# Side-chain replacements in a minibinder against RsfS

A protein surface that mixes nonpolar side chains with charged groups and exposed backbone poses a chemical problem: a partner must cover the nonpolar parts while compensating any polar group it separates from water. The site considered here, on the ribosomal silencing factor RsfS from Eubacteriales, presented such a mixture across helices, strands and loops. All structures and effects on binding described below came from calculation, not experiment.

Target sequence: MTSLELAKEAAKILDSKKGIDIQAIGVREVTTLADYFVIAAGGSGTQVKALADEVEFQFKQLGISPNHIEGHRSNTWILLDYGNVVVHVFLKETRDFYDLERLWQDGEQIDLSSVLE

Starting binder sequence: GIERHIRDLRRILEHAFRRGGYEQALNFFAFLYRQIVRRMRENGDDSPEELARIRRVYEEELELLRERDEANR

Predicted complex (target, then binder):
Amino acid sequence: MTSLELAKEAAKILDSKKGIDIQAIGVREVTTLADYFVIAAGGSGTQVKALADEVEFQFKQLGISPNHIEGHRSNTWILLDYGNVVVHVFLKETRDFYDLERLWQDGEQIDLSSVLE
Amino acid sequence: GIERHIRDLRRILEHAFRRGGYEQALNFFAFLYRQIVRRMRENGDDSPEELARIRRVYEEELELLRERDEANR
Repeated sequence: MTSLELAKEAAKILDSKKGIDIQAIGVREVTTLADYFVIAAGGSGTQVKALADEVEFQFKQLGISPNHIEGHRSNTWILLDYGNVVVHVFLKETRDFYDLERLWQDGEQIDLSSVLE
Repeated sequence: GIERHIRDLRRILEHAFRRGGYEQALNFFAFLYRQIVRRMRENGDDSPEELARIRRVYEEELELLRERDEANR
């Protein structure tokens, strides 16, 4: 599974659990941190945790484990590091506050229309 | 090279600090430092000198952000 395919799979999973405003950004050319960031929001801390847990659960079924997880105790920002793909799940107001989309606006916006309903 | 990693470090920390102050920058920073070191090792940019330099930049930036946060209160 390529890094792009994995990013799209994460987006599909987040959408299946009603993640808000799901985006994927190609960042290989603008940072050393990853090839793709996948960003979504939840409407509550409970949903933030549920979204992150579902990504982790479904990737485990594919034999894919994260290198590490940050922020899992806060429920305002959870970060799943899969190496070349990093998944960010935010509480909605925290997402607006950090505005990672602006930080990475130089990246390539990935077309998710084929994987989102 | 290491200069791109340092540029990433500074860009991200400044953005996070402007948006969320020291505590939010600290959360993002914990991820950023570990990821930068992993990428340095994958790329072979991990001499003792390079690792020491990225650590110094990390510690210096974190302290500057702490001081700015305290001054803004």

The binder faced the target with its first two helices. Each mutant carried one replacement, made in the running best and compared with it.

## Q to L at position 35

Replacing Q with L at position 35, in helix 2, raised predicted affinity sharply. The glutamine had lain against target L33 and D81 and hydrogen-bonded to the L33 backbone. Leucine gave up that bond but touched both L33 and V86, suggesting that this spot suited a hydrocarbon better than an amide. This mutant became the running best.

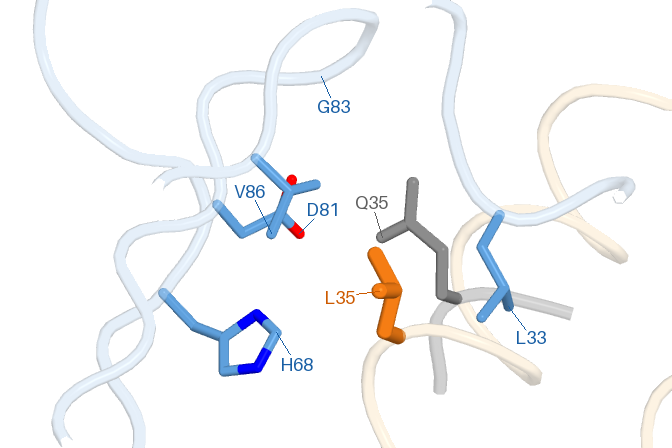
Q to L at position 35, with the old side chain gray, the new one orange, and target L33, H68, D81, G83 and V86 blue. Throughout, dashed lines are the polar contacts of just the one model drawn; only those that persist from model to model count as bonds in the text.

## R to F at position 38

Changing R to F at position 38, in helix 2, left computed binding about the same. Arginine had formed a salt bridge with target D81 and a hydrogen bond to the G83 backbone, whereas phenylalanine simply rested against N67 and H68. Binder R39 picked up a salt bridge to D81, which may have compensated. The replacement was not kept.

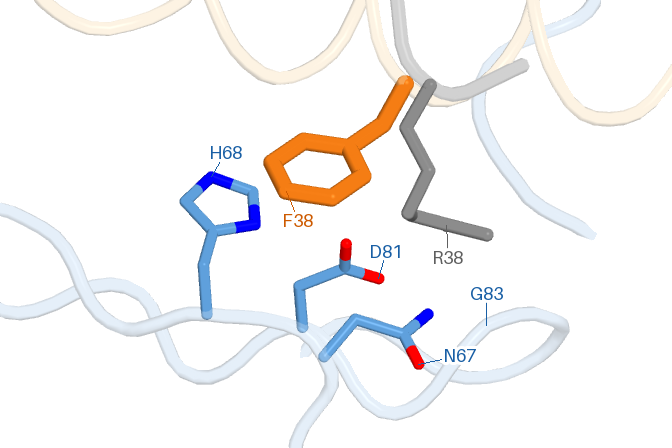
R to F at position 38, near target N67, H68, D81 and G83.

## R to P at position 11

The replacement of R with P at position 11, in helix 1, was predicted to impair binding. Arginine had hydrogen-bonded to the backbone of target V30 and L103 and paired with the charge of D106. Proline only grazed L103 and, lacking a backbone NH, may also have strained the helix. Arginine stayed.

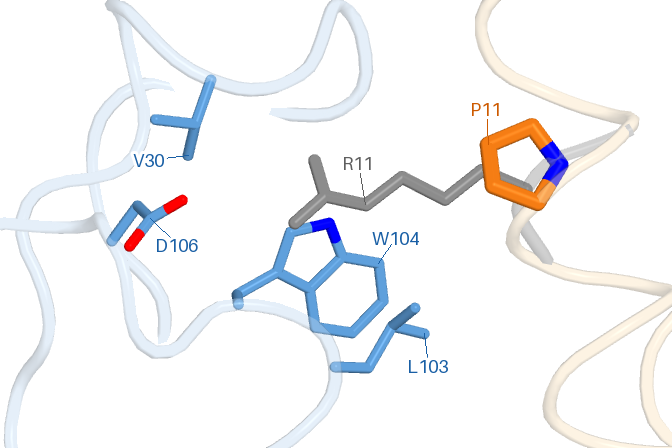
R to P at position 11, with target V30, L103, W104 and D106.

## D to F at position 8

D to F at position 8, in helix 1, was strongly disfavored by the calculation. Aspartate had hydrogen-bonded to target loop residues T31 and T32, including the T32 backbone. The mutant could not be placed reliably, so its contacts were unknown, although a phenyl ring could not supply those bonds. The running best was unchanged.

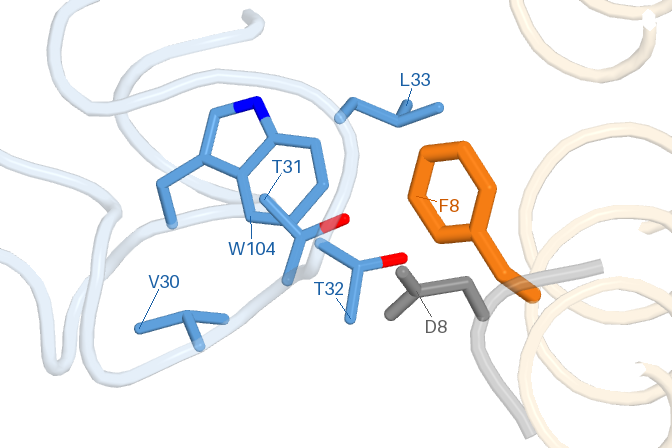
D to F at position 8, beside target V30, T31, T32, L33 and W104.

## R to K at position 38

With R changed to K at position 38, predicted affinity held roughly steady. Lysine retained the positive charge yet, like phenylalanine, touched target N67 and H68 and lost the bonds to D81 and G83. Binder R39 again paired with target D81, so the original bonds from position 38 appeared dispensable. Lysine was not adopted.

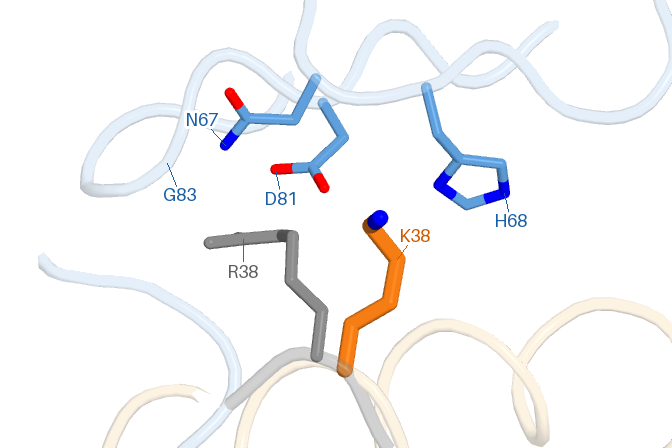
R to K at position 38, with target N67, H68, D81 and G83.

## N to Q at position 27

N to Q at position 27, in helix 2, made little difference to computed binding. Both amides only brushed target Y98, so the added methylene group apparently reached nothing useful. Asparagine was retained.

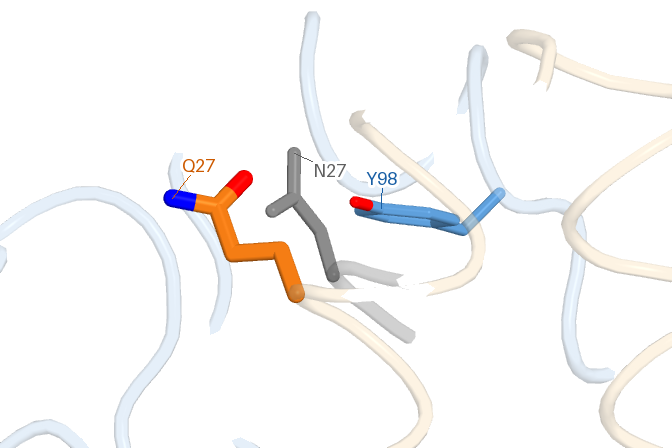
N to Q at position 27, next to target Y98.

## Q to A at position 24

Replacing Q with A at position 24, in helix 2, was predicted to improve binding. Glutamine had touched target F97 and hydrogen-bonded to Y98, while alanine kept only the F97 contact. The bond may not have repaid the cost of immobilizing and desolvating a flexible amide, and alanine's preference for helices may have helped. This mutant became the running best, carrying L35 with it.

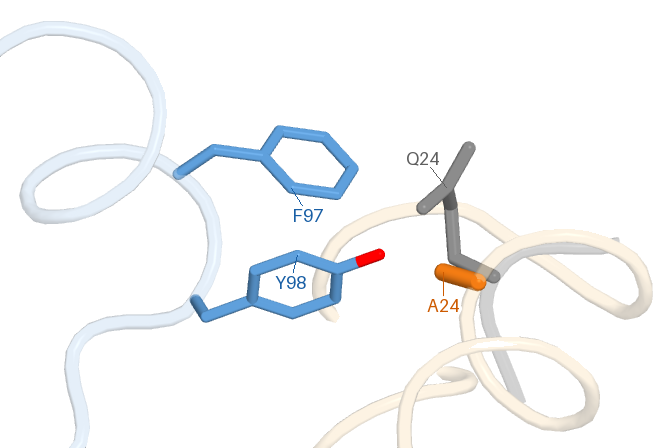
Q to A at position 24, beside target F97 and Y98.

## R to Y at position 11

Computed binding went down when R was changed to Y at position 11. Tyrosine preserved the packing and backbone hydrogen bond at target L103, but neither the bond to V30 nor the salt bridge with D106. Proline had lost these too, suggesting that arginine's reach and charge were useful here. The replacement was dropped.

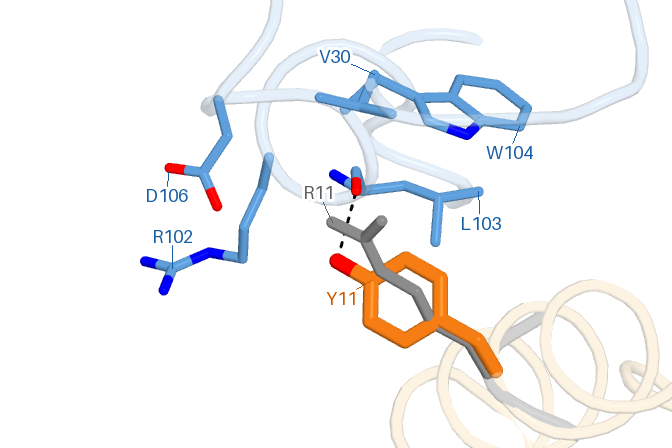
R to Y at position 11, with target V30, R102, L103, W104 and D106.

## L to E at position 32

L to E at position 32, in helix 2, was essentially neutral in the calculation. Leucine had made only glancing contact with target L33, L79 and W104, and glutamate sat just as loosely near L33, W77, L79 and H88. This loose fit probably explained why a charge was tolerated. Leucine remained.

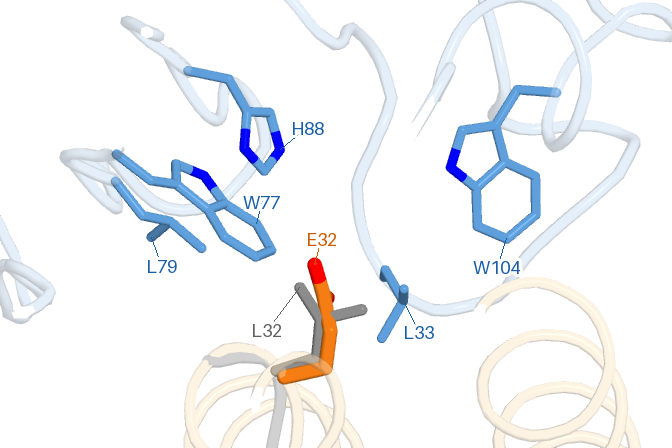
L to E at position 32, near target L33, W77, L79, H88 and W104.

## R to F at position 39

Predicted affinity fell steeply on changing R to F at position 39, in helix 2. Arginine had stretched along target T32, L33 and A34, hydrogen-bonding to the T32 backbone and N84 and forming a salt bridge with target D35. Phenylalanine merely touched T32, and the missing polar network was the likely cause. Arginine was kept.

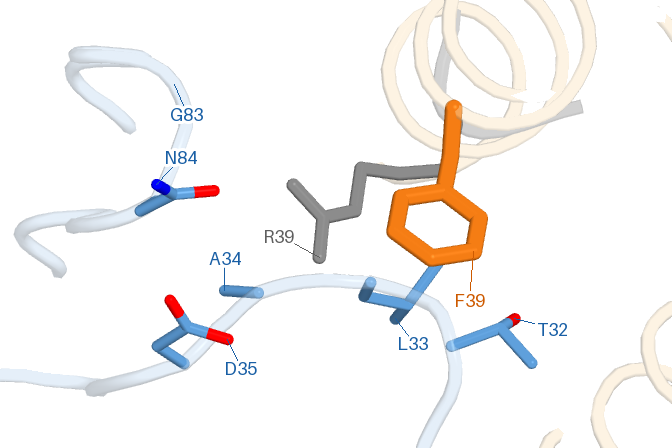
R to F at position 39, with target T32, L33, A34, D35 and N84.

## H to V at position 15

H to V at position 15, in helix 1, was expected to reduce affinity greatly. Histidine had hydrogen-bonded to the backbone of target Y98 and D99 while resting on L103. Valine kept only the L103 contact, and binder R11 lost its salt bridge to target D106. A short nonpolar side chain seemed a poor match for this exposed backbone, and it was not carried forward.

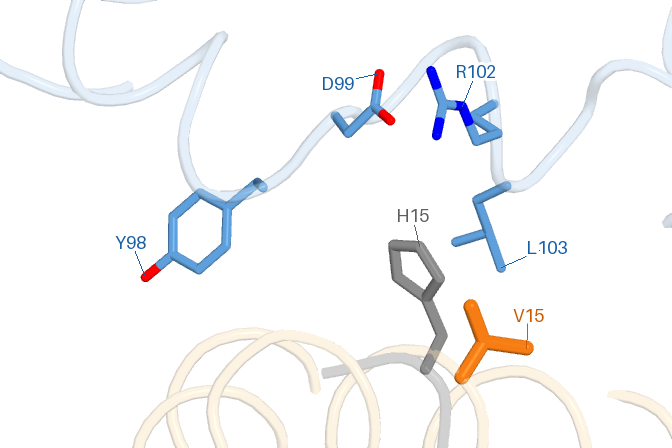
H to V at position 15, near target Y98, D99, R102 and L103.

## H to Y at position 15

Changing H to Y at position 15 left predicted affinity about level. Tyrosine maintained the hydrogen bonds to the backbone of target Y98 and D99 and lay against R102 and L103. Binder R11 lost its salt bridge here as well, so valine's penalty more plausibly arose from losing the backbone bonds or the ring. Histidine stayed in the running best.

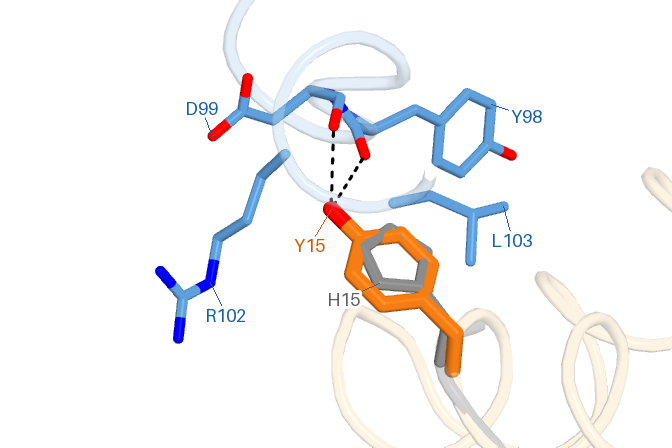
H to Y at position 15, with target Y98, D99, R102 and L103.

## L to M at position 35

The calculation disfavored L to M at position 35. Methionine kept leucine's contacts with target L33 and V86 and added L79 and D81, so its contacts alone did not explain the result. Its more flexible chain may have been costlier to hold in place. Leucine was retained.

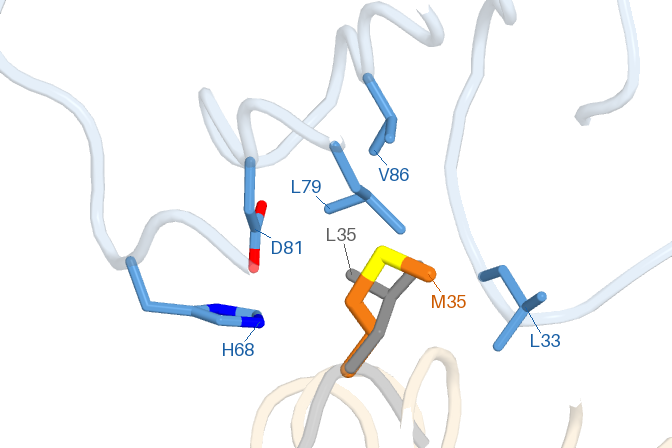
L to M at position 35, among target L33, H68, L79, D81 and V86.

## F to S at position 29

Computed binding went up substantially with F to S at position 29, in helix 2. Neither residue made steady contact with the target, leaving no direct explanation. Elsewhere, binder R38 gained a salt bridge to target E70 and shifted from N67 to H68, while binder L35 exchanged target V86 for D81. Removing the bulky ring may have let the helix settle differently. This mutant became the running best.

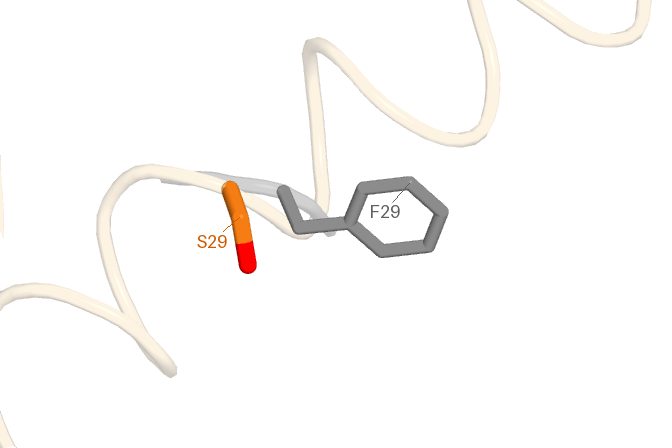
F to S at position 29, with no target residue close enough to be drawn.

## R to Y at position 39

R to Y at position 39 was predicted to impair binding severely. In the running best, arginine now hydrogen-bonded to the backbone of target L33 and G83 and paired with D81. Tyrosine, despite its hydroxyl, only leaned on target T32, as phenylalanine had. Both results pointed to a need for a long, positively charged hydrogen-bond donor, and arginine remained.

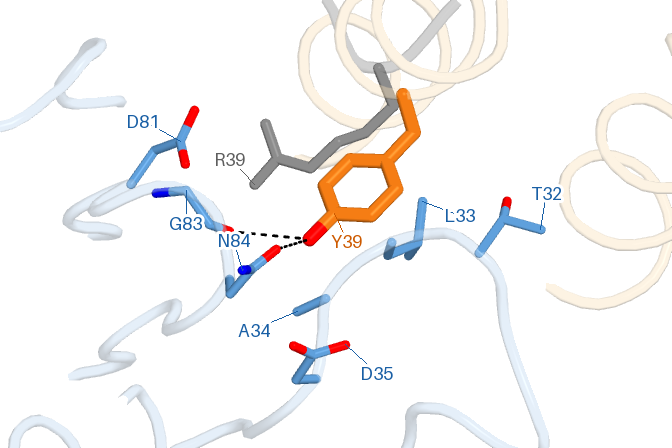
R to Y at position 39, near target T32, L33, D35, D81 and G83.

## R to K at position 4

Replacing R with K at position 4, in helix 1, had no appreciable effect on predicted affinity. Either side chain lay against target T32, a contact that apparently did not require arginine's guanidinium group. The replacement was not kept.

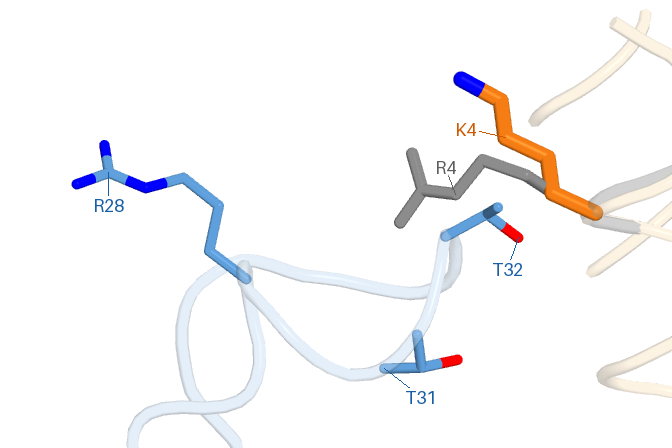
R to K at position 4, beside target R28, T31 and T32.

## I to Q at position 12

With I changed to Q at position 12, in helix 1, computed binding went down markedly. Isoleucine had rested against target W104. Glutamine instead hydrogen-bonded to target T31 and W104 and touched L103, while binder R38 lost its salt bridge to target E70. The new bonds probably failed to make up for desolvating an amide and losing nonpolar contact with the indole. Isoleucine stayed.

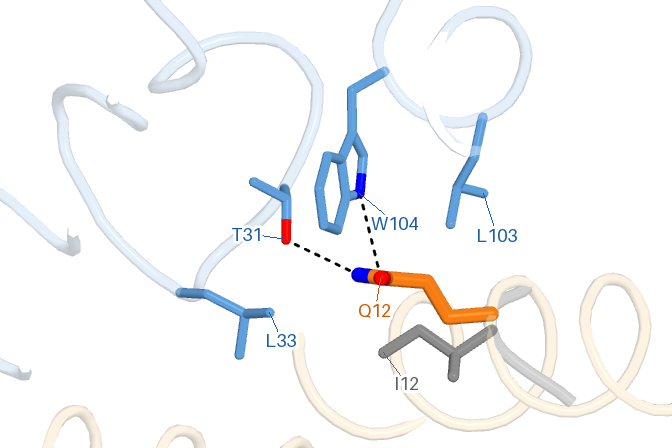
I to Q at position 12, with target T31, L33, L103 and W104.

## The design with L35, A24 and S29

The best design overall combined Q to L at position 35, Q to A at position 24 and F to S at position 29. The calculation strongly favored it over the start, and its interface was modelled with confidence.

Final binder sequence: GIERHIRDLRRILEHAFRRGGYEAALNFSAFLYRLIVRRMRENGDDSPEELARIRRVYEEELELLRERDEANR

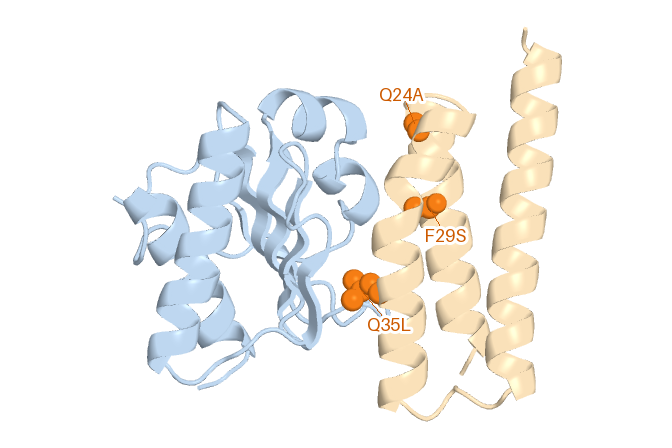
The final complex, with the target pale blue, the binder pale orange and the side chains that differ from the start as orange spheres.

## What RsfS wants from a binder

On binder helix 1, the predictions favored D8 for hydrogen bonds to the target's T31 and T32, R11 for reaching target backbone and D106, and nonpolar I12 against target W104. Position 15 suited a ring able to hydrogen-bond to the backbone of target Y98 and D99, either histidine or tyrosine.

On helix 2, they favored a small alanine at position 24 beside target F97, leucine at 35 against target L33, and arginine at 39 among the target's loop backbone and acidic groups. Serine was preferred to phenylalanine at 29, apparently through an indirect effect. Binder F28 and F31 covered target W77 and its neighbors but were never varied, while positions 4, 27, 32 and 38 tolerated the replacements tried.

The predictions argued most strongly against phenylalanine at 8, glutamine at 12, valine at 15, glutamine at 35 and aromatic rings at 39. They also disfavored proline or tyrosine at 11 and methionine at 35.